Scientist: The target is a nuclear transport factor 2 family protein from Myxococcota, possibly a single domain of it, and the binder is a 69-residue minibinder.

Target sequence: MKRRAFLVLAAGAVPTVAFAQRSWHGIEIPPENEWEGPRPPRPPVGDANERAERLFAAILADDPEQARDFFFPQEPFRVLKGIADPDRYWNVLWGHYERDIHRLHAEIPAGATFERLEMTRRGGWVDRREEANAIPYWASRHDWIHYRVGEQARRFEIRTLINWGPRWYVTHLTP

Starting binder: MSRYTIVQKVSRLYPGDPFVDIEVMVFDGDEVVYEKEVFLPVEVAERVARRYREFAEEYVRELRERERR

What is the site like?

Colleague: A target helix offers Y89, V92, L93 and H96, with I83 and A132 in nearby loops. Target strands contribute R141, R159 and H172, and a loop carries the acidic E130 and E131. The binder meets these mainly with its third strand and its helix. All structures and binding effects here come from computation, not measurement.

Scientist: What happens with P41G in the binder's third strand and V44A in its helix?

Colleague: Predicted affinity decreases sharply. Originally, P41 rests against target I83 and Y89, and V44 against I83 and A132. The variant cannot be placed reliably, perhaps because both substitutions remove nonpolar bulk from the same patch.

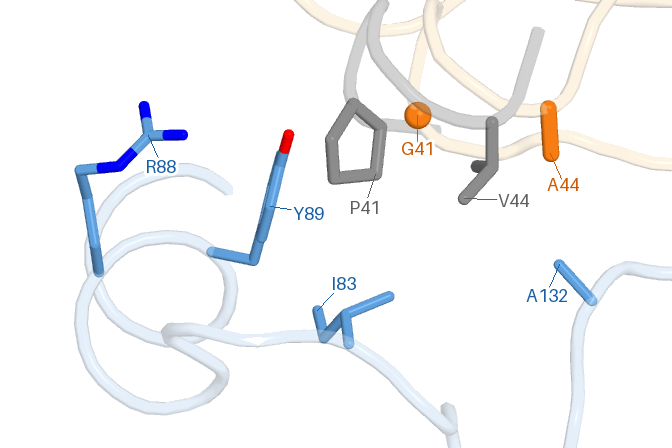
P41G and V44A near target I83, Y89 and A132, with old side chains gray, new ones orange and target residues blue. Each close-up shows one of several predicted models, with close polar atoms joined by dashes; a bond that most other predictions lack is treated as absent in the text.

Scientist: How about L40G in that strand, with R51K in the helix?

Colleague: Computed binding goes down. L40 touches target Y89 and R51 grazes R129 and E130, but neither replacement keeps a stable contact. The binder shifts, and its E37 loses a backbone hydrogen bond to target R141. Glycine may loosen the strand, though its effect isn't isolated.

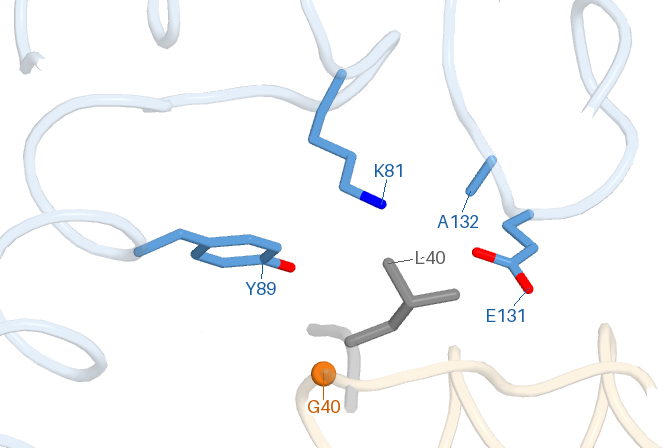
L40G beside target K81, Y89, E131 and A132.

Scientist: And K36E with E37I, both in the third strand?

Colleague: That pair is predicted to diminish binding. Binder K36 forms a salt bridge with target E130, whereas E36 only brushes R141 and H142. I37 touches target R159 but lacks E37's salt bridge to it and backbone bond to R141. The original charges probably complement this surface better.

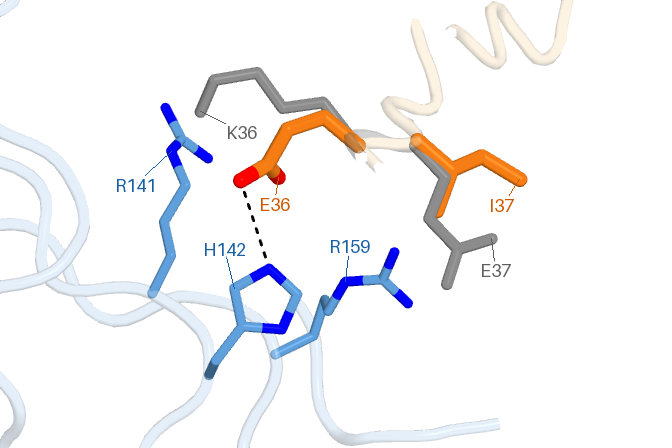
K36E and E37I near target R141, H142 and R159, with the old binder overlaid on the new pose.

Scientist: What about F39M in the same strand, together with R51Y?

Colleague: Predicted affinity decreases. F39 lies against target V92, L93, H96 and H172 and makes a backbone hydrogen bond to Y89. Methionine retains only H172, and Y51 finds no lasting partner. A flexible chain may fill this space less well than a ring.

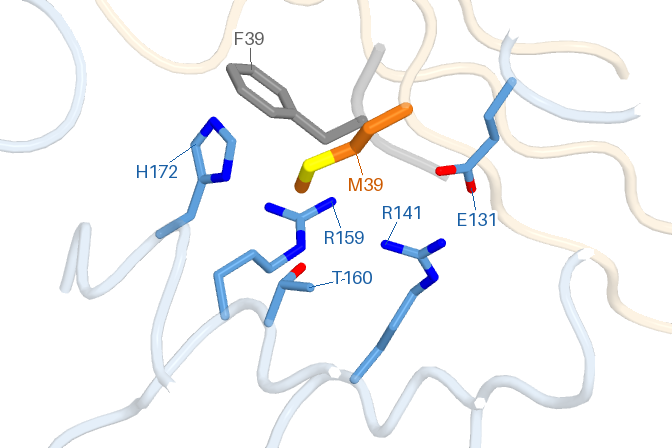
F39M near target R141, R159 and H172, with the old binder overlaid on the new pose.

Scientist: Suppose the second strand gets D21V and the third P41L?

Colleague: Computed binding goes down. Neither residue at binder position 21 holds a target contact. L41 keeps target Y89 and trades I83 for V92, while binder F39 loses V92, L93 and H96. New contacts elsewhere, including binder L13 with target P175, apparently don't compensate.

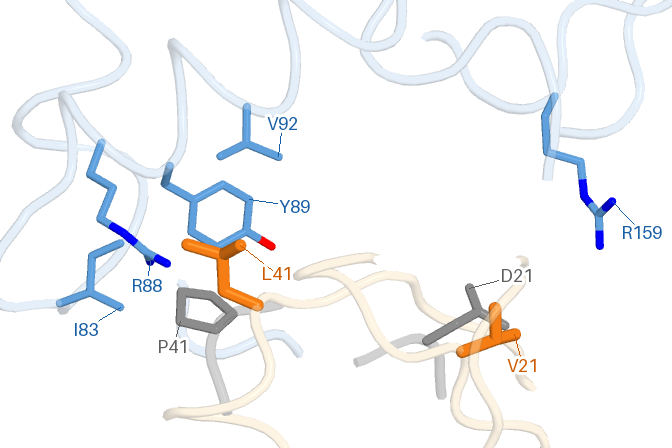
D21V and P41L with target I83, Y89, V92 and R159.

Scientist: What does V38F in the third strand do, alongside R51M?

Colleague: The variant is predicted to diminish binding. F38 touches target E131 as valine does, and M51 loses arginine's light contacts. The binder moves, giving up the E37 backbone bond and the salt bridge from its E43 to target R88. The ring may be too bulky here.

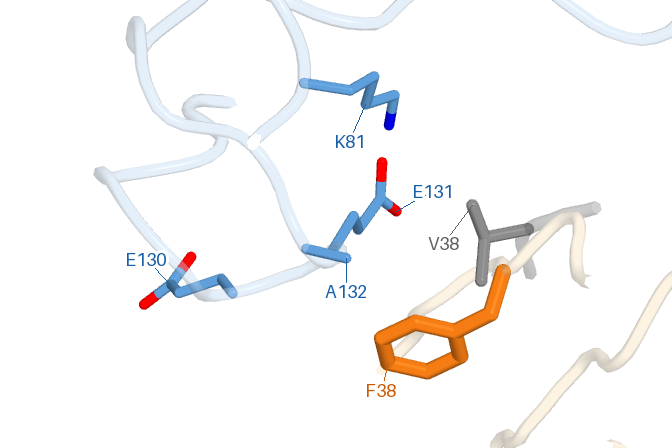
V38F beside target K81, E130, E131 and A132.

Scientist: How does F19M, in the second strand, fare with L40M?

Colleague: Predicted affinity decreases steeply. In the starting design, F19 sits against target Y89 and V92, and L40 also meets Y89. With methionines, no dependable binding arrangement emerges. Both remain nonpolar, so shape may matter.

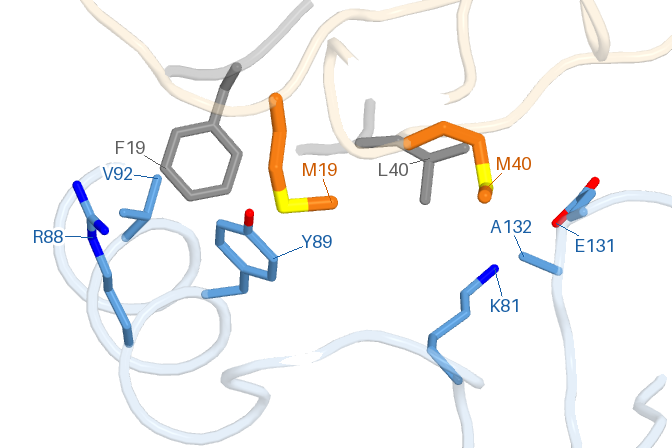
F19M and L40M near target Y89, V92, E131 and A132.

Scientist: And F19Y with K36M?

Colleague: Computed binding goes down a long way, and the binder's position becomes uncertain. Tyrosine adds a hydroxyl where F19 meets target Y89 and V92, and methionine cannot form K36's salt bridge with E130. Either could be responsible.

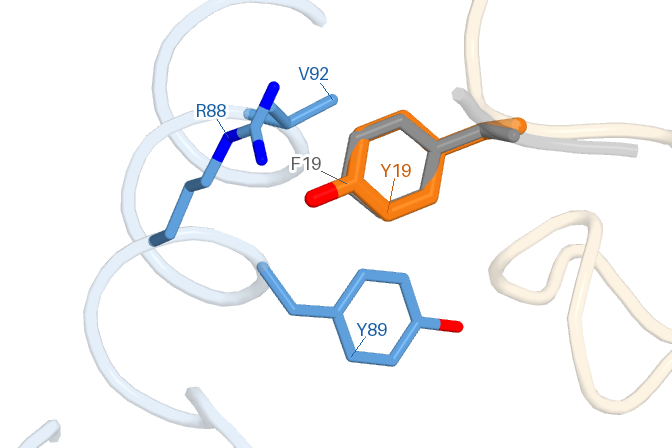
F19Y beside target R88, Y89 and V92.

Scientist: What if L40M comes with F19W?

Colleague: This is predicted to diminish binding greatly. There is no trustworthy model to show what becomes of the original contacts with target Y89 and V92. Tryptophan could be too large, but L40M appears in both this variant and the F19M one, so it may be the cause.

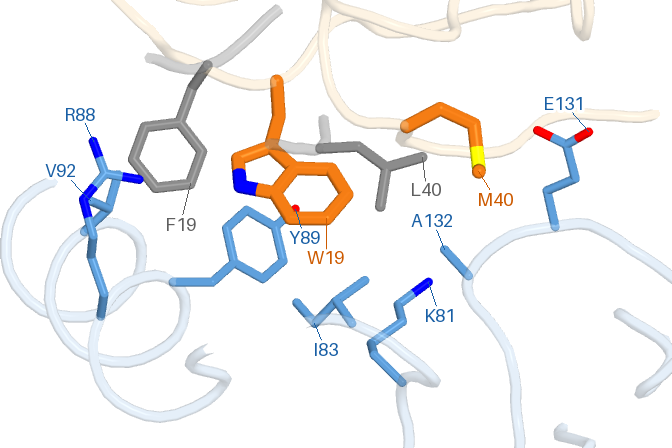
F19W and L40M near target I83, Y89, V92 and E131.

Scientist: How about E35P and P41N, both in the third strand?

Colleague: Predicted affinity decreases drastically, with no credible placement for the binder. Proline removes the charge that pairs E35 with target R122 and may distort the strand. Asparagine puts a polar group where P41 meets I83 and Y89.

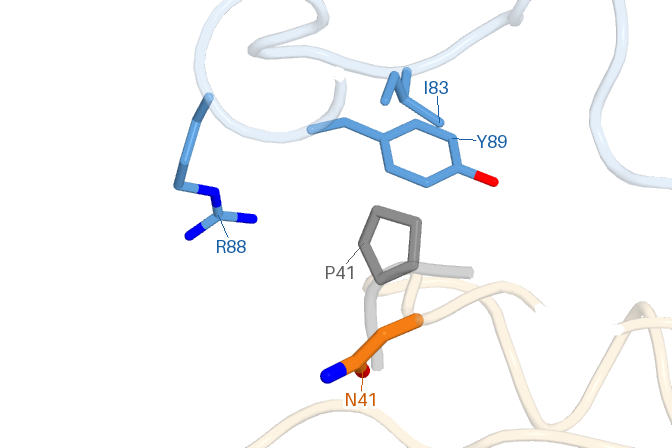
P41N near target I83, R88 and Y89, with the variant overlaid on the earlier design's pose.

Scientist: What comes of E35Q with F39L?

Colleague: Computed binding goes down. Q35 exchanges the salt bridge to target R122 for a hydrogen bond with H142. L39 keeps the backbone bond to Y89 and touches Y89 and L93, but loses V92, H96 and H172. Leucine seems to lack the ring's reach.

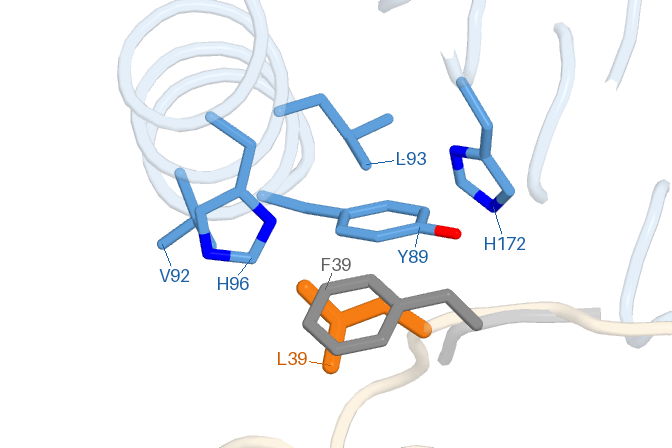
F39L among target Y89, V92, L93, H96 and H172.

Scientist: In the helix, what about R51Q and Y52W?

Colleague: Together they are predicted to diminish binding. Binder Y52 touches target E131 and hydrogen-bonds to it. Tryptophan keeps the touch without the bond, suggesting that the hydroxyl helps. Q51 also loses arginine's glancing contacts with the same loop.

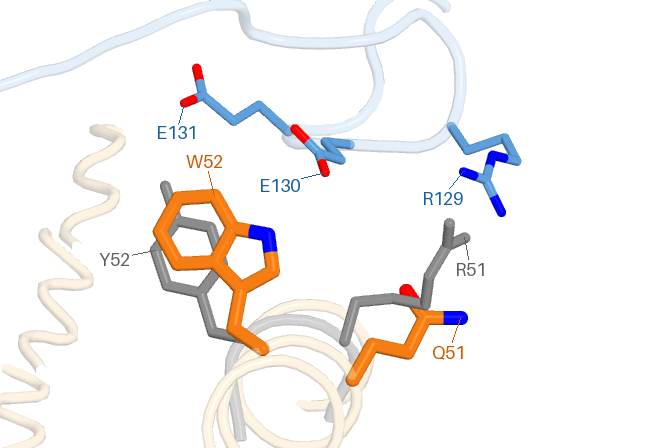
R51Q and Y52W beside target R129, E130 and E131.

Scientist: And R51L with Y52L?

Colleague: Predicted affinity decreases. L52 scarcely reaches target E131, L51 has no regular partner, and the binder shifts, taking P41 away from target I83 and Y89. Leucines can offer this charged loop neither a charge nor a side-chain hydrogen bond, which may explain it.

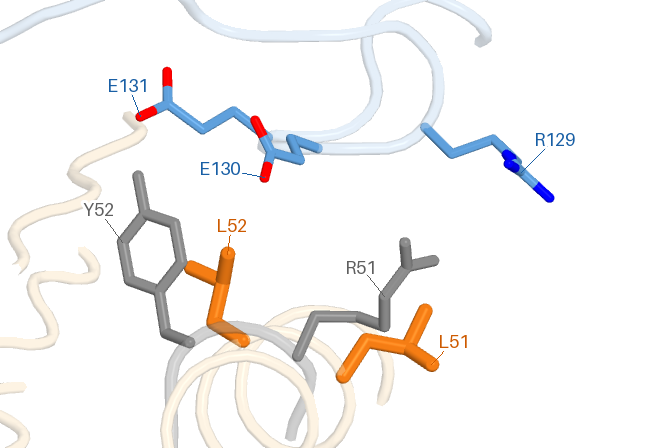
R51L and Y52L beside target R129, E130 and E131.

Scientist: What happens with F39D, plus V48Y in the helix?

Colleague: Computed binding goes down. D39 abandons phenylalanine's partners for a salt bridge with target R141 and hydrogen bonds to T160 and E131, but sits near E131's like charge. Y48 meets E130 in place of valine's E131 and A132, and the binder repositions. The polar gains apparently don't repay the lost packing.

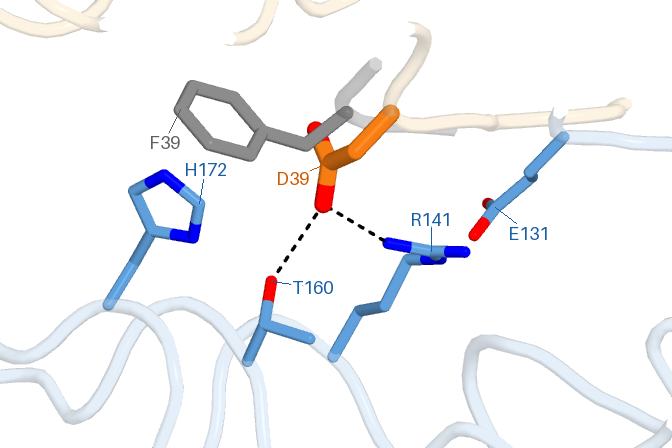
F39D near target E131, R141, T160 and H172, with the old binder overlaid on the new pose.

Scientist: What about F39Y with P41M?

Colleague: Predicted affinity increases, and this variant replaces the starting design as the running best. Y39 leaves the target helix to lie against R159 and H172, with a backbone hydrogen bond to H172. M41 gives up I83, touches Y89 and V92, and takes over the backbone bond to Y89. Binder L13, Y14 and P18 also gain target P175, R99 and H96, respectively. The two substitutions may work together, with methionine covering part of the surface the ring vacates, but neither is tested alone.

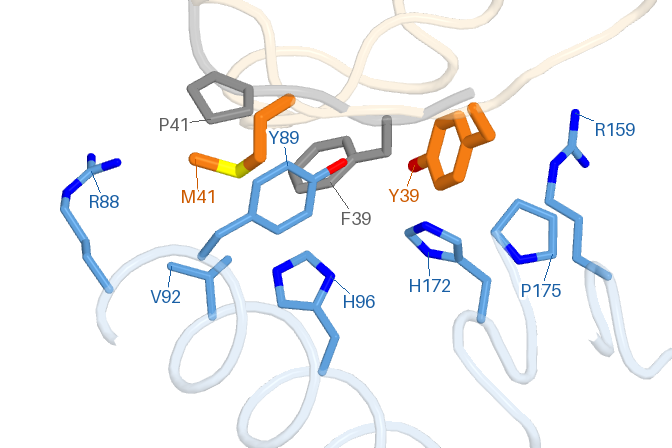
F39Y and P41M with target Y89, V92, R159, H172 and P175.

Scientist: On top of those, how do L40I and V44L fare?

Colleague: They are predicted to boost binding, so both are kept. In the running best, L40 touches target E131, and isoleucine does the same. V44 meets only A132, whereas the longer leucine also reaches I83 and Y89. That fuller packing is a plausible cause, though isoleucine's preference for strands could contribute.

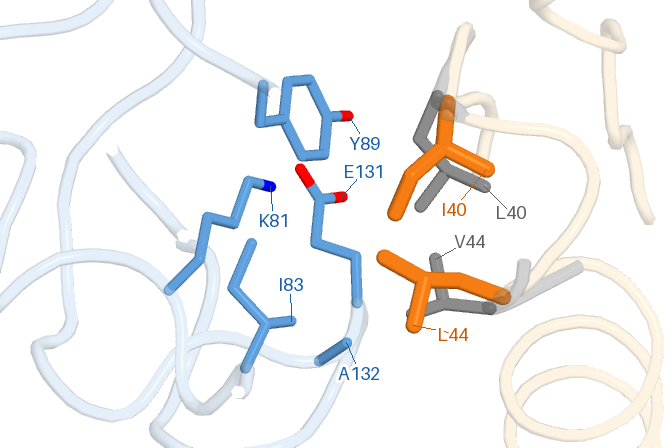
L40I and V44L near target I83, Y89, E131 and A132.

Scientist: Which design is best overall?

Colleague: That last one, carrying F39Y, L40I, P41M and V44L. Its modelled interface is confident, and computed binding goes up greatly from the start.

Final binder: MSRYTIVQKVSRLYPGDPFVDIEVMVFDGDEVVYEKEVYIMVELAERVARRYREFAEEYVRELRERERR

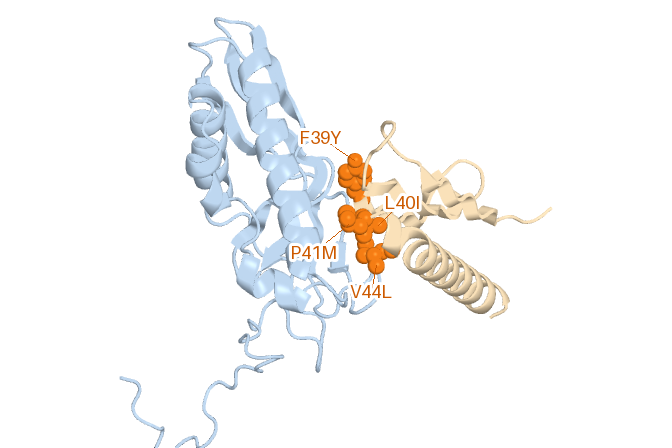
The final complex, with the target pale blue, the binder pale orange and side chains that differ from the start as orange spheres.

Scientist: So what does this target want from a binder?

Colleague: The predictions favor nonpolar coverage around target Y89, supplied by binder F19, M41 and L44, with F19 extending to V92, L93, H96 and H172. They favor an aromatic ring at binder position 39, where tyrosine meets target R159, H172 and P175, and branched aliphatic residues at 38, 40 and 48 against E131.

Around that core, they favor complementary polar groups: binder K36 for target E130, E37 for R122 and R159, D21 for R159, E43 for R88, and Y52's hydroxyl for E131.

They disfavor variants that shrink positions 40 or 44, put glycine or asparagine at 41, remove the ring at 39, or replace F19, K36, R51 or Y52. Nonpolar bulk alone is no guarantee, as the L40M and P41L variants show. Since every substitution comes paired with another, these preferences for single positions remain inferences.